Target, a DUF3168 domain-containing protein from Alistipes: MTDFKIEILHLLETALPEMEQRIQAGAVDERTATPFAVYTVPEETPVRTLSGIAGYVTTFEITFYDNRYASVEQLRHRAIAALEGAKIDGKYCRYKSSSTEYFPDCDLHSVTLLFRIV

Starting design, a 73-residue minibinder: NDEEARRARIRRRIRRLLRRFLRRFGVRDFDQDFDVSDEEEVIRRLRRAGRGNERALNRALTLVYYLFALMNQ

The site comprised a strand surface bearing target Phe36, Tyr65 and Phe103, flanked by loops around Val28 and Asp105–Cys106. Binder helix 3 lay across the aromatic residues, while arginines on helix 1 engaged target Asp105. All structures and binding changes were predicted computationally, and none was measured in the laboratory. Each trial was compared with the parent sequence, meaning the best design up to that point.

## Trial 1

Binder Ile43→Val was combined with Ala69→Arg. Ile43, in helix 2, had no persistent target contact, and Ala69, in helix 3, grazed target Glu30 and Thr32. Computed binding was essentially unchanged, and the parent sequence was kept. Arg69 rested against target Thr32, apparently to little benefit.

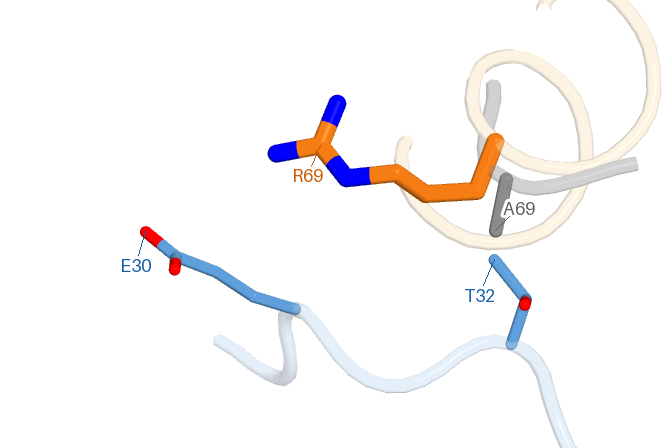
Binder Ala69→Arg, with the old side chain gray, the new one orange, and target Glu30 and Thr32 blue. The close-ups each come from a single predicted structure, whose polar contacts are dashed; the text follows the consensus of the predictions, so the two can differ.

## Trial 2

Arg13→His and Thr62→Tyr altered binder helices 1 and 3. Arg13 had hydrogen-bonded to the target's Asp105 backbone, and Thr62 had touched its Val28, Phe36 and Tyr65. The pair greatly underperformed in silico and was discarded. No reliable pose emerged; tyrosine may have been too bulky, or histidine too short.

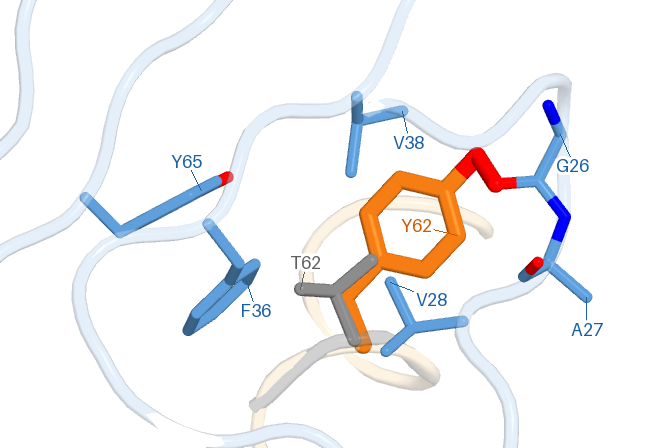
Binder Thr62→Tyr beside target Val28, Phe36, Val38 and Tyr65.

## Trial 3

Binder helix 3 received Tyr66→Arg and Leu67→Met. Both original residues contacted target Cys106, and Tyr66 also met Thr34, Phe36 and Leu108 and hydrogen-bonded to Asn67. The mutations were computed to be roughly neutral and were not retained. In a shifted pose, Arg66 lay against target Phe36 and bonded to the Glu30 and Thr32 backbones, while Met67 touched target Asp105 and Cys106. These contacts perhaps offset the lost aromatic packing.

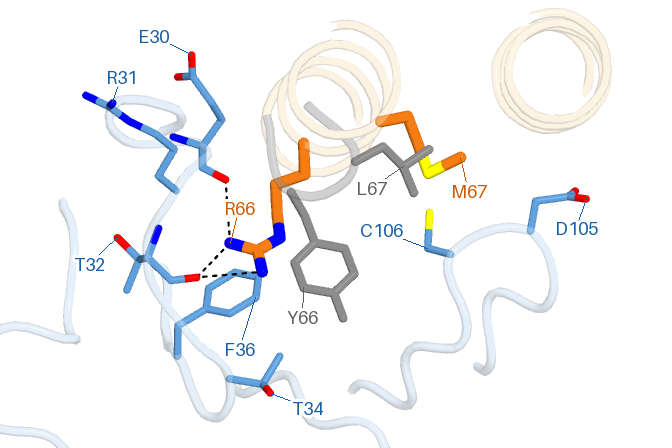
Binder Tyr66→Arg and Leu67→Met with target Glu30, Thr32, Phe36 and Cys106.

## Trial 4

Ile43→Val, away from the interface, accompanied Arg59→Thr in binder helix 3. Arg59 had contacted target Phe103, hydrogen-bonded to target Tyr65 and formed a salt bridge with Glu101. Computed binding went up, and both mutations entered the parent sequence. Thr59 kept only the Phe103 contact, and binder Arg13 gained a bond to the target's Cys106 backbone. A smaller residue may have seated the helix better, although neither mutation was tested alone.

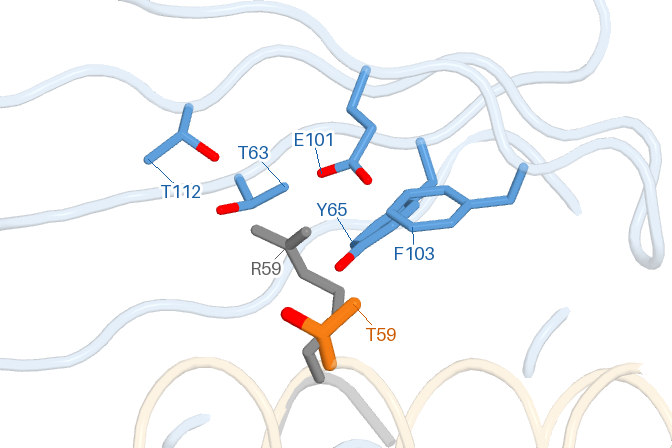
Binder Arg59→Thr near target Tyr65, Glu101 and Phe103.

## Trial 5

The binder mutations Arg16→Glu and Leu67→Lys replaced a salt-bridge partner of target Asp105 and a nonpolar neighbor of Cys106, respectively. They were expected to reduce affinity and were dropped. Lys67 still reached Cys106, but Glu16 scarcely met Asp105, and binder Arg13 lost its backbone bonds. Repulsion between the carboxylates was a plausible cause.

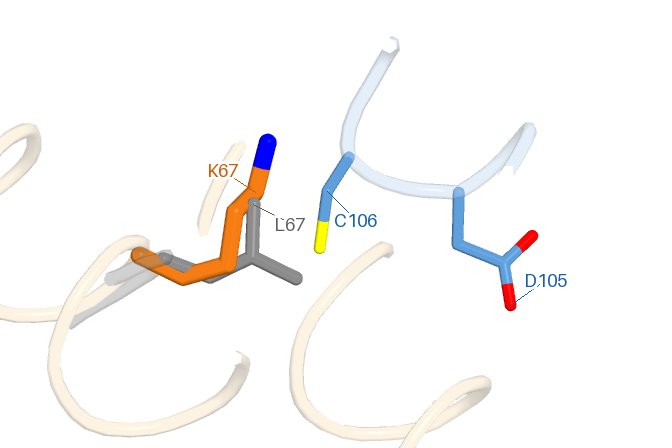
Binder Leu67→Lys beside target Asp105 and Cys106.

## Trial 6

Binder Phe21→Leu was paired with Leu63→Arg. Phe21, in helix 1, lacked a stable target contact, whereas Leu63, in helix 3, sat against target Tyr65, Phe103 and Cys106. Computed binding fell sharply, so the parent sequence stood. The binder could not be placed confidently, possibly because burying a charge in this nonpolar patch was costly.

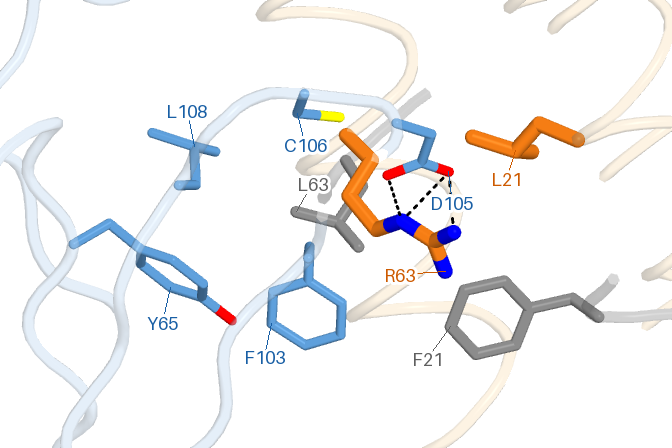
Binder Leu63→Arg and Phe21→Leu with target Tyr65, Phe103 and Cys106.

## Trial 7

Tyr66→Val and Leu67→Arg changed binder residues that together covered target Thr34, Phe36, Cys106 and Leu108. The combination was computed to be highly unfavorable and was rejected. No dependable pose was found. Valine probably lacked the reach of tyrosine or arginine, and Arg67 put charge where leucine had packed.

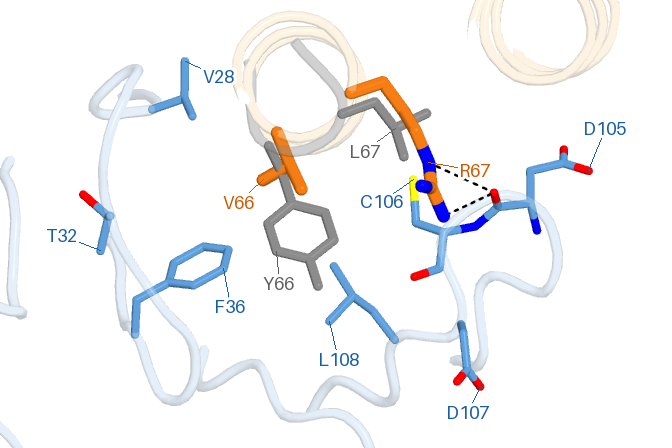
Binder Tyr66→Val and Leu67→Arg near target Phe36, Cys106 and Leu108.

## Trial 8

Binder Thr59→Phe and Leu67→Trp enlarged side chains that touched target Phe103 and Cys106, respectively. This variant was expected to hurt binding severely and was set aside. Its placement was uncertain, but crowding at either position could have held helix 3 off the surface.

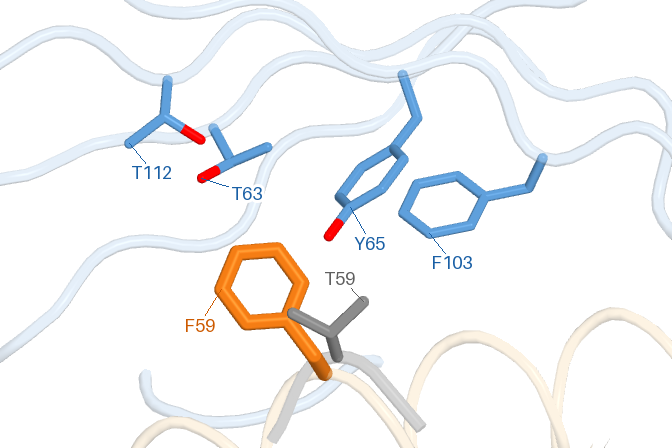
Binder Thr59→Phe beside target Tyr65 and Phe103.

## Trial 9

Binder helix 1 received Arg13→Trp and Arg16→Glu. Arg13 had bonded to the backbone of target Asp105 and Cys106, and Arg16 had paired with the Asp105 carboxylate. Computed binding went down steeply, and neither mutation was kept. Trp13 leaned on Asp105 without those hydrogen bonds, and Glu16 only brushed it, suggesting that this acidic loop favored positively charged donors.

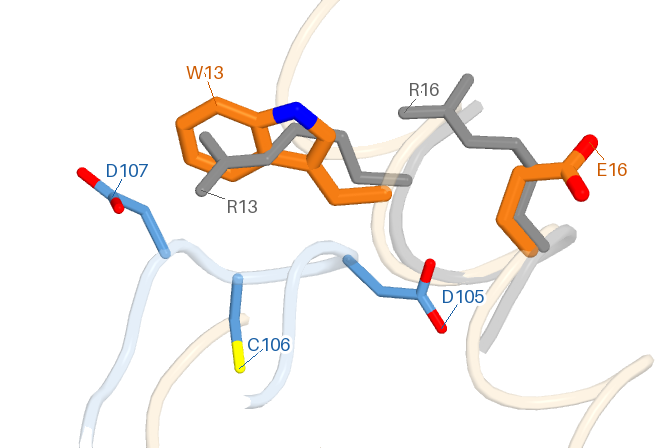
Binder Arg13→Trp and Arg16→Glu with target Asp105, Cys106 and Asp107.

## Trial 10

Phe21→Tyr modified a binder residue with no consistent target partner, and Leu67→Met one that touched target Cys106. The variant roughly matched the parent sequence in silico and did not replace it. Tyr21 grazed target Phe103, and Met67 preserved the Cys106 contact, consistent with methionine being an adequate nonpolar substitute. A new salt bridge from binder Glu39 to target Arg31 brought no evident net gain.

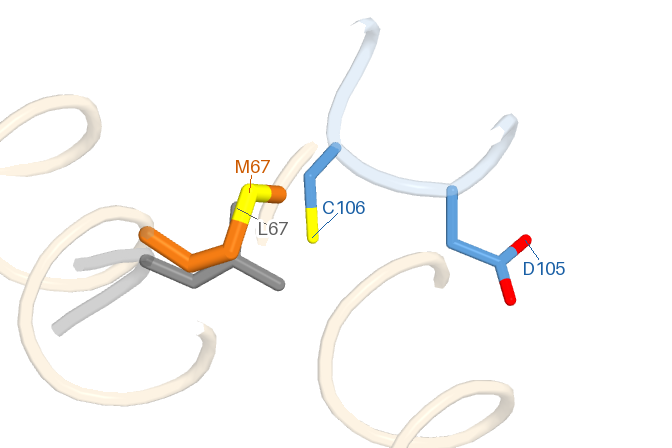
Binder Leu67→Met next to target Asp105 and Cys106.

## Trial 11

Phe21→Met and Arg45→Leu were made in binder helices 1 and 2, at positions without lasting target contacts. Together they were expected to enhance affinity, and both were carried forward. Neither new residue engaged the target steadily, but binder Arg24 gained a salt bridge to target Glu101. The effect may have been indirect, through adjusted helix packing.

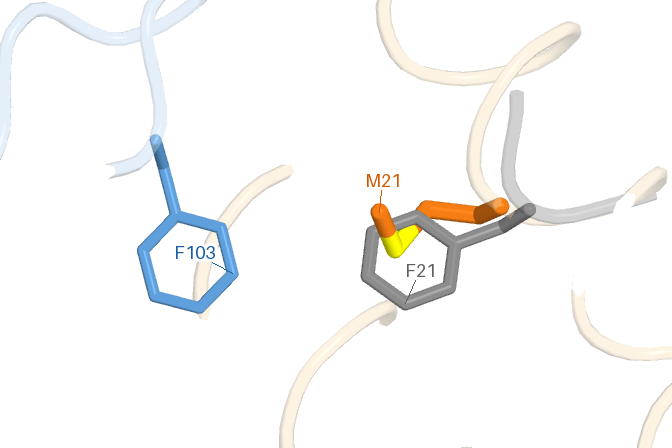
Binder Phe21→Met with target Phe103.

## Trial 12

Binder Thr62→Phe was combined with Tyr66→Asp. Thr62 had rested on target Phe36 and Tyr65, and Tyr66 on target Thr34, Phe36, Cys106 and Leu108. The pair was computed to be strongly unfavorable and was discarded. Without a trustworthy pose, excess bulk at 62 and a short, charged residue at 66 both remained possible explanations.

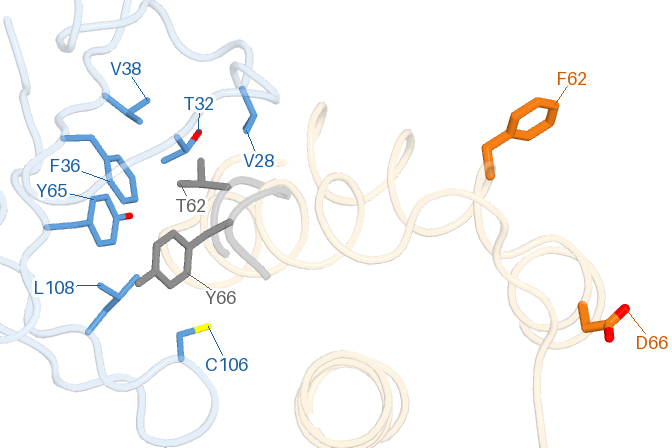
Binder Thr62→Phe and Tyr66→Asp, laid onto the parent's pose, near target Phe36, Tyr65 and Leu108.

## Trial 13

Leu22→Met in binder helix 1 and Asp31→Ser in a binder loop replaced residues that made no sustained target contact. Computed binding stayed about level, leaving the parent sequence in place. The new residues also stayed off the target, which likely explained the result.

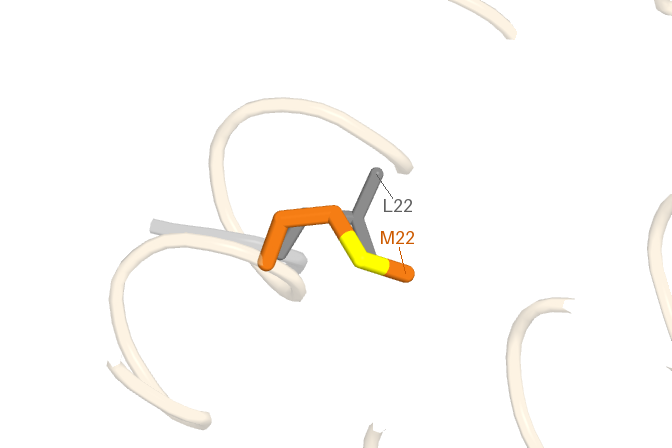
Binder Leu22→Met, with no target residue close enough to draw.

## Trial 14

The binder mutations were Leu17→Arg and Leu61→Phe. Leu17 had lain against target Asp105 and Cys106, while Leu61 skimmed target Val28. The variant underperformed by a wide margin in silico and was dropped. Phe61 met target Ala27, and Arg17 bonded to the Asp105 backbone, but binder Arg13 lost its bonds to that loop. The arginines may have competed for it.

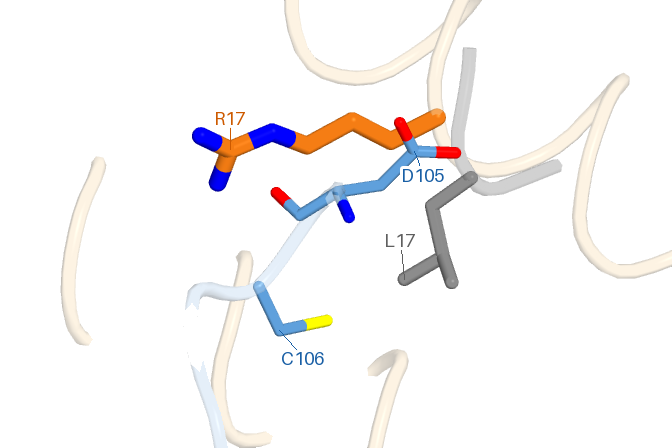
Binder Leu17→Arg beside target Asp105 and Cys106.

## Trial 15

Thr62→Ile and Leu63→Gln altered adjacent binder residues that spanned target Phe36, Tyr65, Phe103 and Cys106. A large drop in computed binding ruled out the pair. No convincing pose was obtained; glutamine may have been too polar for the aromatic patch, or isoleucine too large.

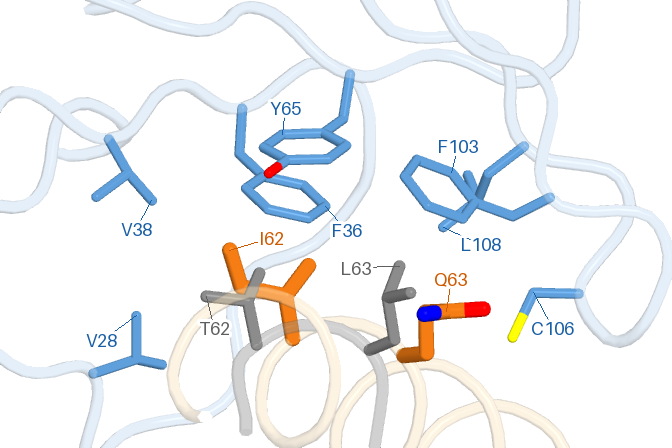
Binder Thr62→Ile and Leu63→Gln with target Phe36, Tyr65 and Phe103.

## Trial 16

Binder Arg16→Ala was made with Leu63→Trp. Arg16 had formed a salt bridge with target Asp105, and Leu63 had contacted target Tyr65, Phe103 and Cys106. The mutations were expected to reduce affinity substantially and were not adopted. Ala16 hardly reached Asp105, and Trp63 kept only the Phe103 and Cys106 contacts. Binder Arg13 and Leu17 also disengaged from Cys106, and Arg24 from target Glu101, perhaps because the indole wedged the surfaces apart.

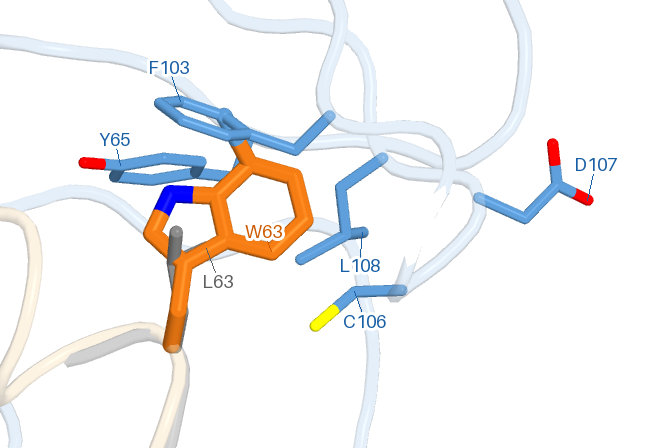
Binder Leu63→Trp near target Tyr65, Phe103 and Cys106.

## Trial 17

Binder Phe25→Leu accompanied Thr62→Val. Phe25, in helix 1, had no regular target contact, and Thr62 touched target Phe36 and Tyr65. The variant outperformed the parent sequence in silico and replaced it. Leu25 stayed off the target, while Val62 kept threonine's contacts and added target Ala27 and Val38. Binder Asn58 and Tyr65 also engaged Ala27. Exchanging a hydroxyl for a methyl probably suited this nonpolar surface with little added bulk, though Leu25 may have contributed.

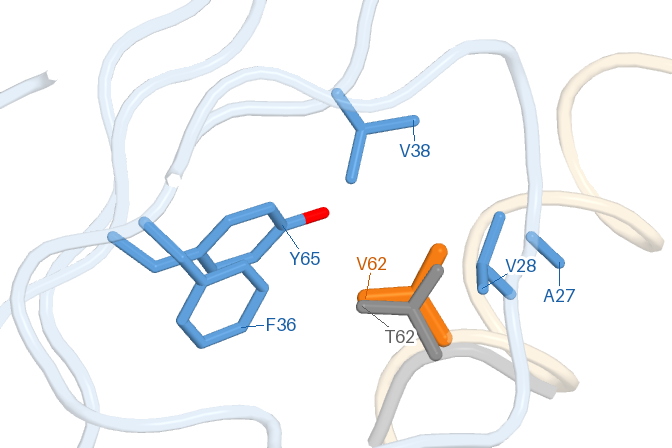
Binder Thr62→Val with target Ala27, Phe36, Val38 and Tyr65.

## Final design and target preferences

The best design came from trial 17 and carried Phe21→Met, Phe25→Leu, Ile43→Val, Arg45→Leu, Arg59→Thr and Thr62→Val. Its computed binding was far above that of the starting design, and its interface was predicted with confidence.

Final sequence: NDEEARRARIRRRIRRLLRRMLRRLGVRDFDQDFDVSDEEEVVRLLRRAGRGNERALNTALVLVYYLFALMNQ

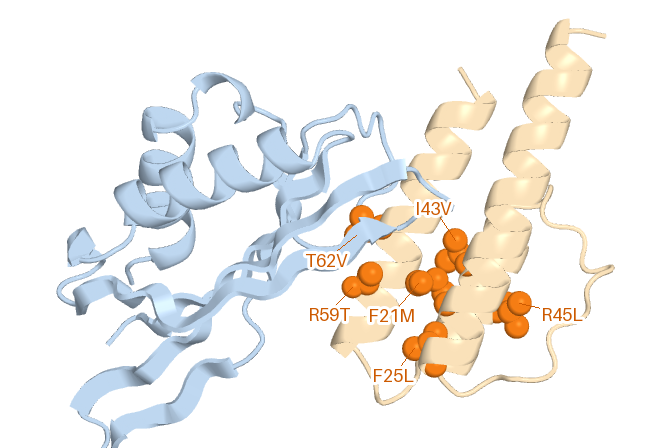
The final complex, with the target pale blue, the binder pale orange and side chains that differ from the start as orange spheres.

The predictions favored a closely fitting, largely nonpolar helix 3 over the target's aromatic patch. On the binder, this meant compact Thr59 and Val62, leucine at 63, leucine or methionine at 67, and a long side chain at 66, where tyrosine was retained and arginine was tolerated alongside Met67.

Around that core, they favored positive charge facing the target's acidic residues. Binder Arg13 bonded to the target's Asp105–Cys106 backbone, Arg16 and Arg20 paired with target Asp105, Arg24 with target Glu101, and Arg55 with target Glu61. Binder Leu17 added packing against the Asp105 loop, and Met21 reached target Phe103 in the final model.

The predictions disfavored variants that replaced binder Arg13 or Arg16, put aromatic bulk at 59, 62, 63 or 67, introduced polar or charged residues at 17, 63 or 67, or shortened residue 66. Because all mutations were made in pairs, these preferences for individual positions remained inferences.